The target is a DUF2283 domain-containing protein from Bacteroidota.

Target sequence: MQKQEFYIEQIIALVREQEPERLDVIEKLEKSEKKKWIRQPYIYFVEAENPNQEDSEWQFDENIVLECETEGTIVLDILKDGRIGGIEFVSLL

Starting minibinder sequence: SIPTKAERIYRLKDLAMAYMERLLNSNGINFDDYKGGMDEVFEFAFQNPKASRKELKALVDEKLSGLSEAQRNEFFTLADKVLRAQ

Computed backbone of the complex, before any changes:
Amino acid sequence: MQKQEFYIEQIIALVREQEPERLDVIEKLEKSEKKKWIRQPYIYFVEAENPNQEDSEWQFDENIVLECETEGTIVLDILKDGRIGGIEFVSLL
Amino acid sequence: SIPTKAERIYRLKDLAMAYMERLLNSNGINFDDYKGGMDEVFEFAFQNPKASRKELKALVDEKLSGLSEAQRNEFFTLADKVLRAQ
């Protein structure tokens, strides 16, 4: 049964399982003020207008690819300043 | 069982290819004519995880020269995600 909402703890559990060395990412996820979202293809933590342009807050650095049995492939975008830029649910694209 | 990092990244590549197939076919372009070039770009990304975005974009433009700039940029964005997931 697909749920209409998903929770940050689902993402944290996936990172602990699949990228356990990324304690920096886990810490940021644990500190998130928002704990749940309506299911959607992309959740922005940081404004992504004009990405990677000189004046944009969105300066993409790397991403973390996770696999979830119920949600499929999930991508965490990491910015050059270490913030989590967003969460992408690839199966919903 | 828990997939390895390489398996997760390879899965992302497969999903990127599936997306490009839908995009190109919906625009009347035969995906199979460009699959070989896309495969070469992903092979480069796997063999050169420290490649710059400039190097990756140049290869995309070379291997997919028959596509529009917008289509090449769509693919570049996906290939860059695979490169930078490593």

All structures and binding effects described here come from computation rather than measurement.

## Variant 1

Problem: Should Arg53Met + Ala85Gln be considered a gain-of-binding variant of the starting binder, our first incumbent?

Solution: No, it is predicted to lose binding by a wide margin. Binder Ala85, in helix 4, hydrogen bonds through its backbone to target Asn63, while Arg53, in helix 3, only grazes target Phe60. The variant cannot be placed reliably on the target. Glutamine may fit poorly where the backbone comes so close, but either change could be responsible.

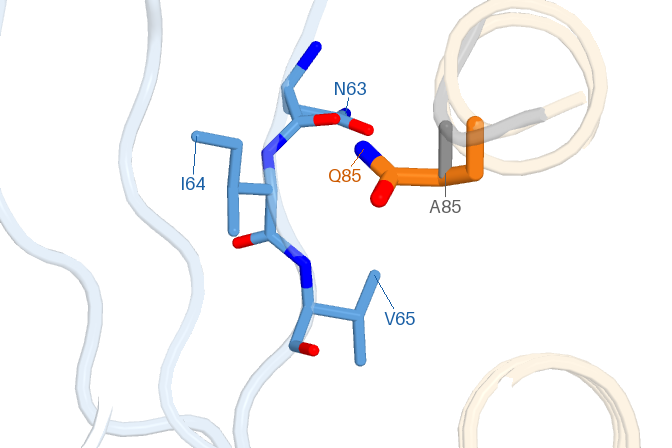
Ala85Gln is overlaid on the incumbent's pose, with the old side chain gray, the new one orange, and target Asn63, Ile64 and Val65 blue. The close-ups each come from a single predicted structure, whose polar contacts are dashed; the discussion ignores those that don't recur across predictions.

## Variant 2

Problem: Give a verdict on Arg8Val + Arg53Phe: tighter, looser, or the same binding?

Solution: Much looser, by prediction, with no dependable bound structure. Binder Arg8, in helix 1, forms a salt bridge with target Glu19, hydrogen bonds to the backbones of Gln18 and Val65, and lies against Leu66 and Glu67. Valine has neither the reach nor the polar groups for this, which probably matters more than replacing the peripheral Arg53.

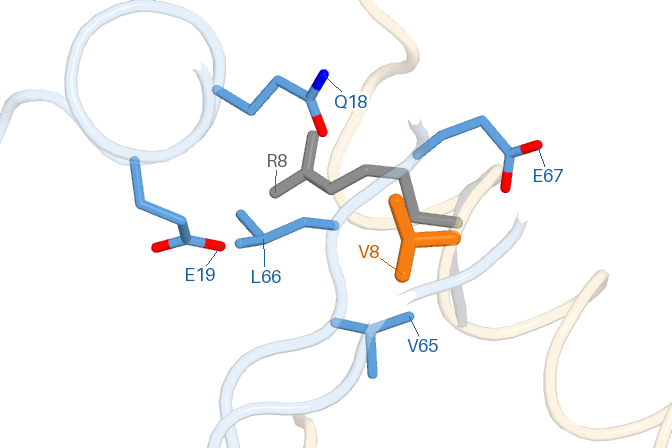
Arg8Val is overlaid on the incumbent's pose beside target Gln18, Glu19 and Val65 to Glu67.

## Variant 3

Problem: Tell me if Ala16Ser + Gln47Ala compromises binding.

Solution: It doesn't; it strengthens predicted binding, and the variant becomes the incumbent. Neither position, in helices 1 and 2 respectively, touches the target consistently before or after. Elsewhere, binder Leu12 gains contact with target Val90, and Arg22 bonds to the backbone of target Leu93, while helix 4 loses some hydrogen bonds. The benefit may be indirect, and the contacts do not reveal which change supplies it.

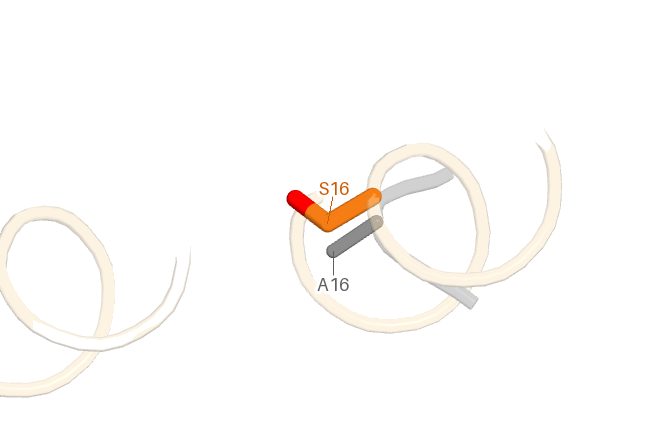
Ala16Ser is shown with no target residue near enough to draw.

## Variant 4

Problem: Would Arg8Leu + Arg84Gln bind the target better or worse than the incumbent?

Solution: Far worse, according to the model, which finds no convincing way to seat it. Leucine cannot reproduce the salt bridge and hydrogen bonds of binder Arg8. Arg84, in helix 4, rests against target Glu62 and shares a backbone hydrogen bond with Asn63. Removing two positive charges beside acidic target residues plausibly hurts, though their separate costs are unknown.

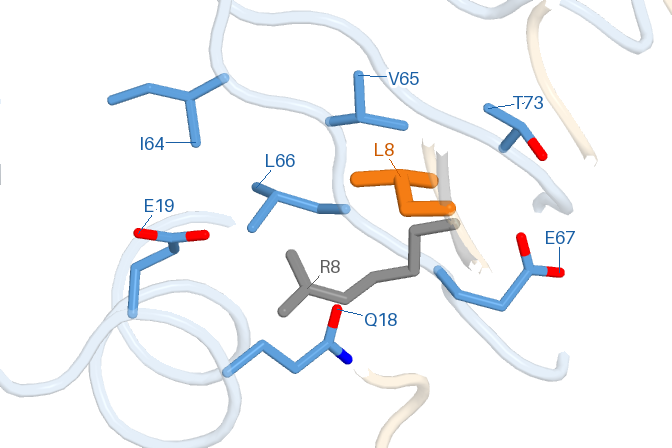
Arg8Leu is superimposed on the incumbent's pose near target Gln18, Glu19, Ile64 to Glu67 and Thr73.

## Variant 5

Problem: Would Glu43Arg + Leu78Phe be a gain or a loss for binding?

Solution: A predicted gain, and both changes carry forward. Binder Leu78, in helix 4, has no lasting target contact, but phenylalanine reaches target Leu93. Position 43, in helix 2, stays out of contact. The larger ring meeting a hydrophobic side chain is the visible explanation, although the charge reversal could also help against this acidic target.

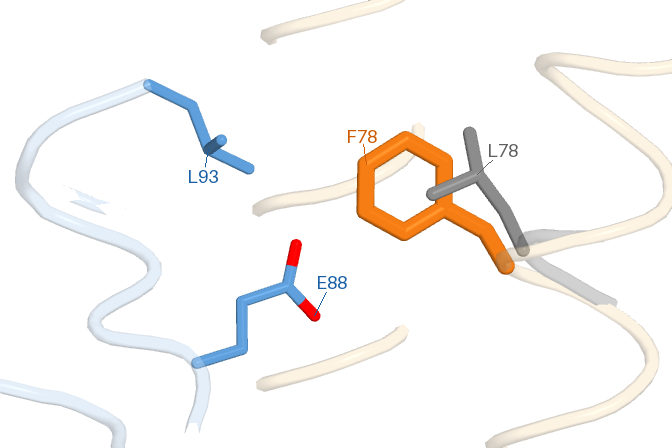
Leu78Phe is shown with target Glu88 and Leu93.

## Variant 6

Problem: I'm curious whether Arg8Asn + Arg84Lys leaves the target bound more firmly than the incumbent does.

Solution: No, much less firmly in the prediction, and no trustworthy complex emerges. Asparagine can hydrogen bond, but it is uncharged and probably too short to link target Glu19 and Val65 as Arg8 does. Lysine preserves the charge of binder Arg84, which lies against target Asp61 and Glu62, yet that does not save the pair.

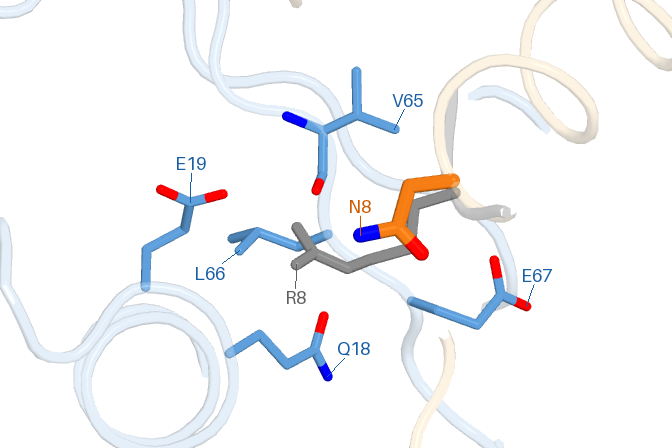
Arg8Asn is overlaid on the incumbent's pose beside target Gln18, Glu19 and Val65 to Glu67.

## Variant 7

Problem: Should Pro3Lys + Lys57His be considered a gain-of-binding variant?

Solution: No, the predicted effect is about neutral, so the incumbent stays. Binder Pro3, in the opening loop, sits against target Glu67. Lysine only brushes that residue and forms no salt bridge, a reminder that nearby opposite charges need not pair. Position 57, in helix 3, has no steady partner on the target in either form.

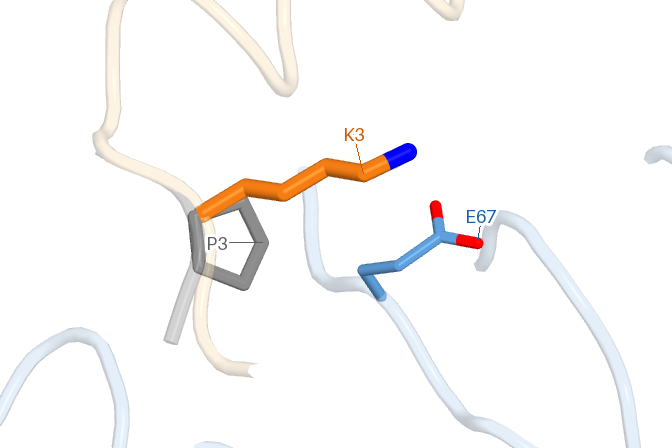
Pro3Lys is shown with target Glu67.

## Variant 8

Problem: Give a verdict on Asp39Glu + Asp80Tyr: tighter, looser, or the same?

Solution: Tighter, as modelled, and both changes join the incumbent. Binder Asp80, in helix 4, merely skims target Asn52 and Asn63, whereas tyrosine packs against target Phe60. Binder Arg84 also gains a salt bridge to target Asp61 and a hydrogen bond to its backbone, while Arg53 loses its bond to the Phe60 backbone. Aromatic packing is a plausible cause, but it is not separated from Asp39Glu, which lies outside the interface in helix 2.

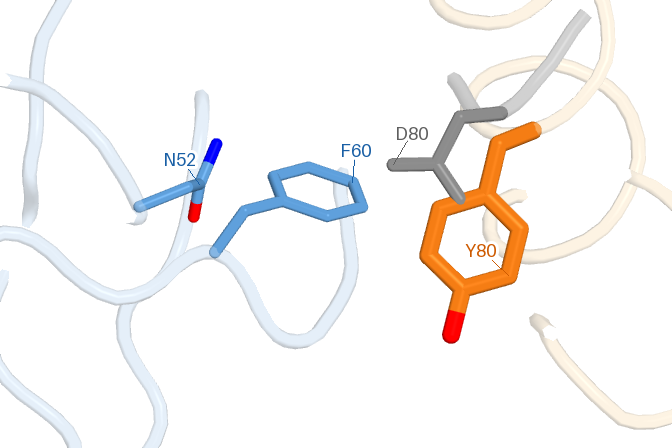
Asp80Tyr is shown with target Asn52 and Phe60.

## Variant 9

Problem: Tell me if Pro3Val + Lys81Leu compromises binding.

Solution: Yes, predicted binding is severely compromised. Binder Lys81, in helix 4, forms salt bridges with target Asp77 and Glu88 and leans on Phe60 and Asn63. Leucine keeps only the Asn63 contacts. Since valine at position 3 still meets target Glu67, the lost charge pairing is the likelier cause.

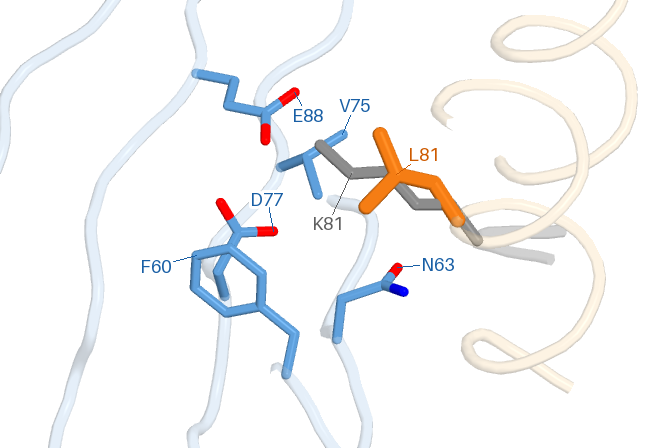
Lys81Leu is shown with target Phe60, Asn63, Val75, Asp77 and Glu88.

## Variant 10

Problem: Would Tyr80Ile + Arg84Trp bind better or worse than the incumbent?

Solution: Worse, in the prediction. Isoleucine gives up the packing of binder Tyr80 against target Phe60. Tryptophan spreads across target Asn52, Phe60, Asp61 and Glu62, but cannot keep arginine's salt bridge to Asp61. Binder Lys81 also loses its bridge to target Asp77. Broader packing apparently fails to repay these combined losses.

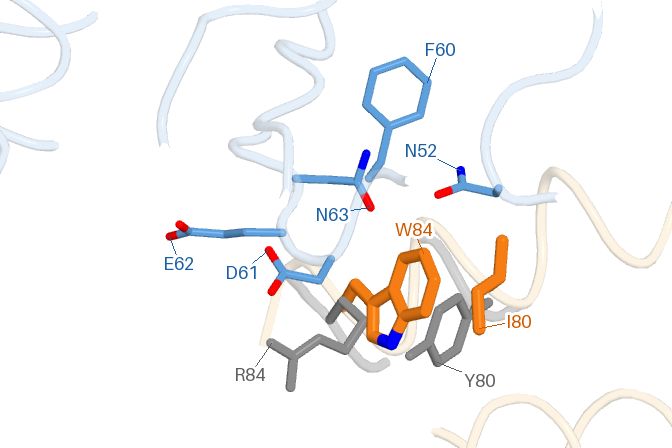
Tyr80Ile + Arg84Trp is shown with target Asn52 and Phe60 to Asn63.

## Variant 11

Problem: Would Pro3Leu + Leu15Asp be a gain or a loss for binding?

Solution: A predicted loss. Binder Leu15, in helix 1, covers target Thr73 and Val90. Aspartate hydrogen bonds to Thr73 and still touches Val90, but holding a charge against that nonpolar side chain probably costs more than the bond returns. Leucine at position 3 keeps the contact with target Glu67.

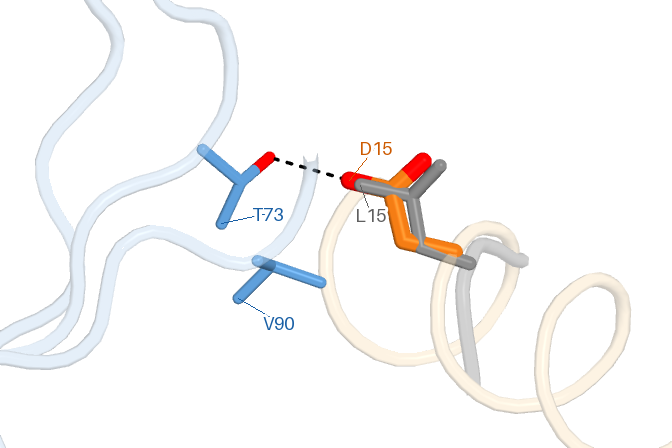
Leu15Asp is shown with target Thr73 and Val90.

## Variant 12

Problem: I would appreciate your insight: does Leu15Phe + Arg84His hold the target more firmly than the incumbent does?

Solution: No, it is expected to hold far less firmly. Phenylalanine retains the packing against target Thr73 and Val90. Histidine makes only a backbone hydrogen bond with target Asn63, giving up arginine's contacts with Phe60, Asp61 and Glu62. This points toward the shorter, mostly neutral histidine, without clearing the bulkier phenylalanine.

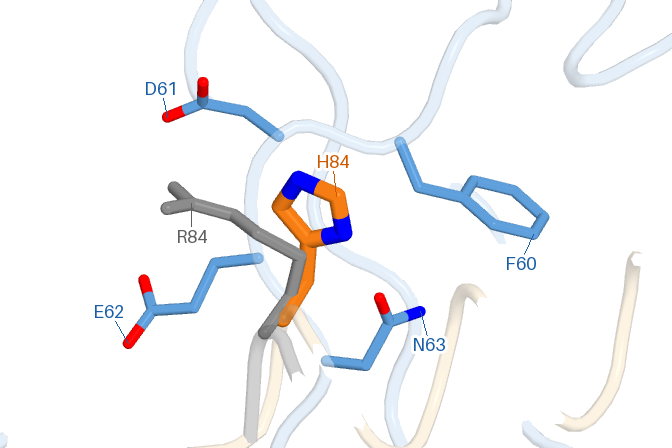
Arg84His is shown with target Phe60 to Asn63.

## Variant 13

Problem: Should Leu12Val + Lys81Ile be considered a gain-of-binding variant?

Solution: No, it loses binding in the model. Binder Leu12, in helix 1, spans target Val65, Val75 and Val90, while the shorter valine reaches only Val65. Isoleucine at position 81 picks up target Val75 but forfeits the salt bridges to Asp77 and Glu88. Thinner hydrophobic packing and the missing charge may both contribute.

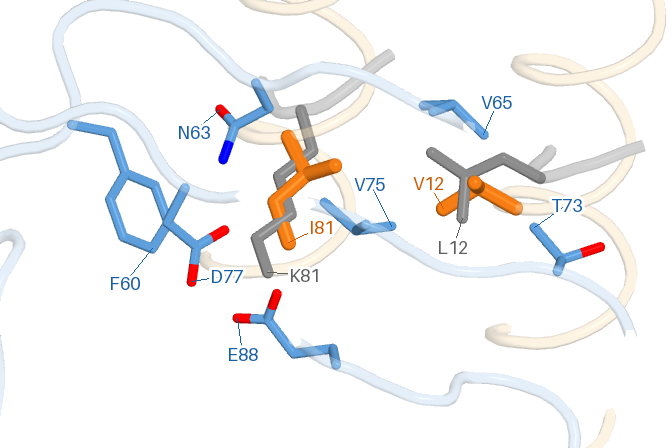
Leu12Val + Lys81Ile is shown with target residues including Val65, Val75, Asp77 and Glu88.

## Variant 14

Problem: Give a verdict on Ile2Val + Ala85Gln: tighter, looser, or the same?

Solution: Much looser, by prediction, with no reliable bound arrangement. In the incumbent, Ile2 of the opening loop rests on target Glu17 and Gln18, and the Ala85 backbone bonds to target Asn63. Ala85Gln also appears in variant 1 with the same result, which casts suspicion on it, although neither variant tests it alone.

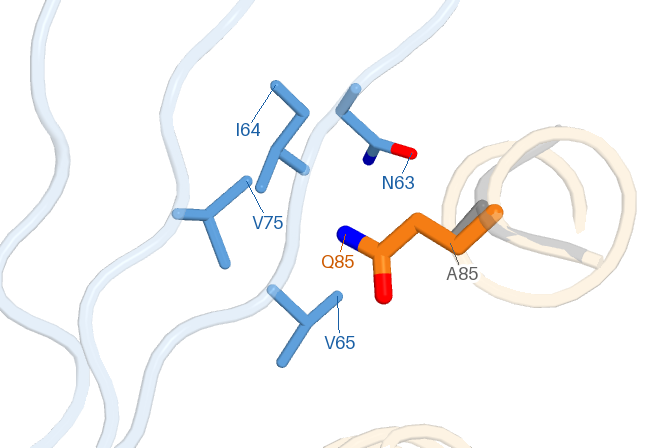
Ala85Gln is superimposed on the incumbent's pose near target Asn63 to Val65 and Val75.

## Variant 15

Problem: Tell me if Arg11Lys + Ala85Thr compromises binding.

Solution: Yes, computed binding suffers greatly. Lysine preserves the salt bridge from binder position 11, in helix 1, to target Glu67. Threonine bonds to the backbone of target Asn63 and packs against Asn63 and Val65. These contacts do not explain so large a drop.

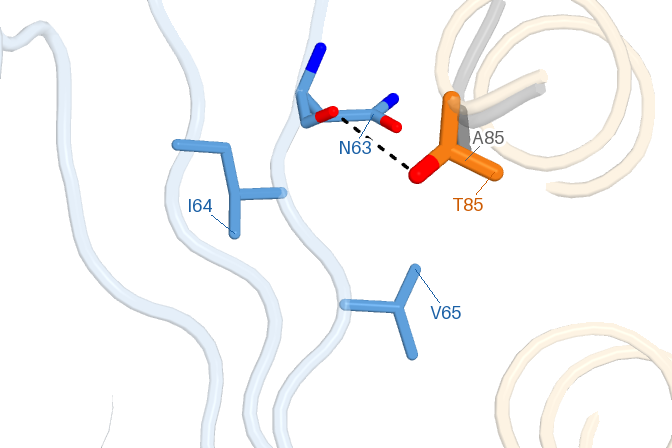
Ala85Thr is shown with target Asn63, Ile64 and Val65.

## Variant 16

Problem: Would Ile2Arg + Ala85Tyr bind better or worse than the incumbent?

Solution: Worse, as predicted, so the incumbent stands. Arginine adds a salt bridge and a hydrogen bond to target Glu17, though it loses isoleucine's contact with Gln18. Where alanine offers only a backbone bond, tyrosine lies across target Glu19 and Asn63 to Val65, hydrogen bonding to Glu19 and the Val65 backbone. The richer contacts leave the loss unexplained, although tyrosine may intrude on partners that binder Arg8 also uses.

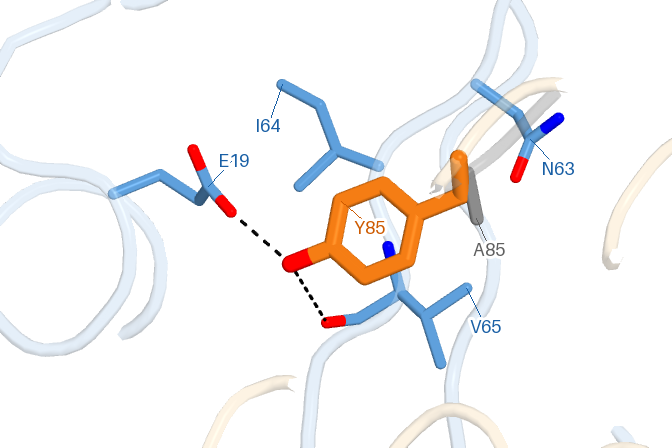
Ala85Tyr is shown with target Glu19 and Asn63 to Val65.

## The resulting design

The best design is variant 8, which carries Ala16Ser + Asp39Glu + Glu43Arg + Gln47Ala + Leu78Phe + Asp80Tyr. It is predicted to bind far better than the starting binder, and its interface is modelled with confidence.

Final sequence: SIPTKAERIYRLKDLSMAYMERLLNSNGINFDDYKGGMEEVFRFAFANPKASRKELKALVDEKLSGLSEAQRNEFFTFAYKVLRAQ

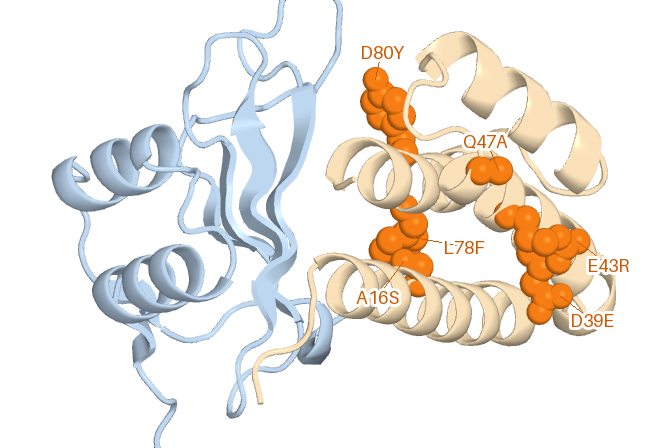
The final complex shows the target in pale blue and the binder in pale orange, with side chains that differ from the start as orange spheres.

## What the predictions favor

Binder helices 1 and 4 carry most of the interface, and the predictions favor long, positive side chains facing the target's acidic groups. Arg8 engages target Glu19 and nearby backbone, Lys81 pairs with target Asp77 and Glu88, and Arg84 pairs with target Asp61. Every variant replacing one of these three fares worse, though always with a second change present.

The predictions also favor leucine at binder positions 12 and 15, covering target Val65, Thr73, Val75 and Val90. Aromatic rings at positions 78 and 80 reach target Leu93 and Phe60 respectively, and each arrives in an improved variant. Position 85 appears best left as alanine, with its backbone bonded to target Asn63.

On this evidence, avoid removing those positive charges, shortening Leu12, putting an acid at position 15, or enlarging Ala85, even when the replacement makes new contacts.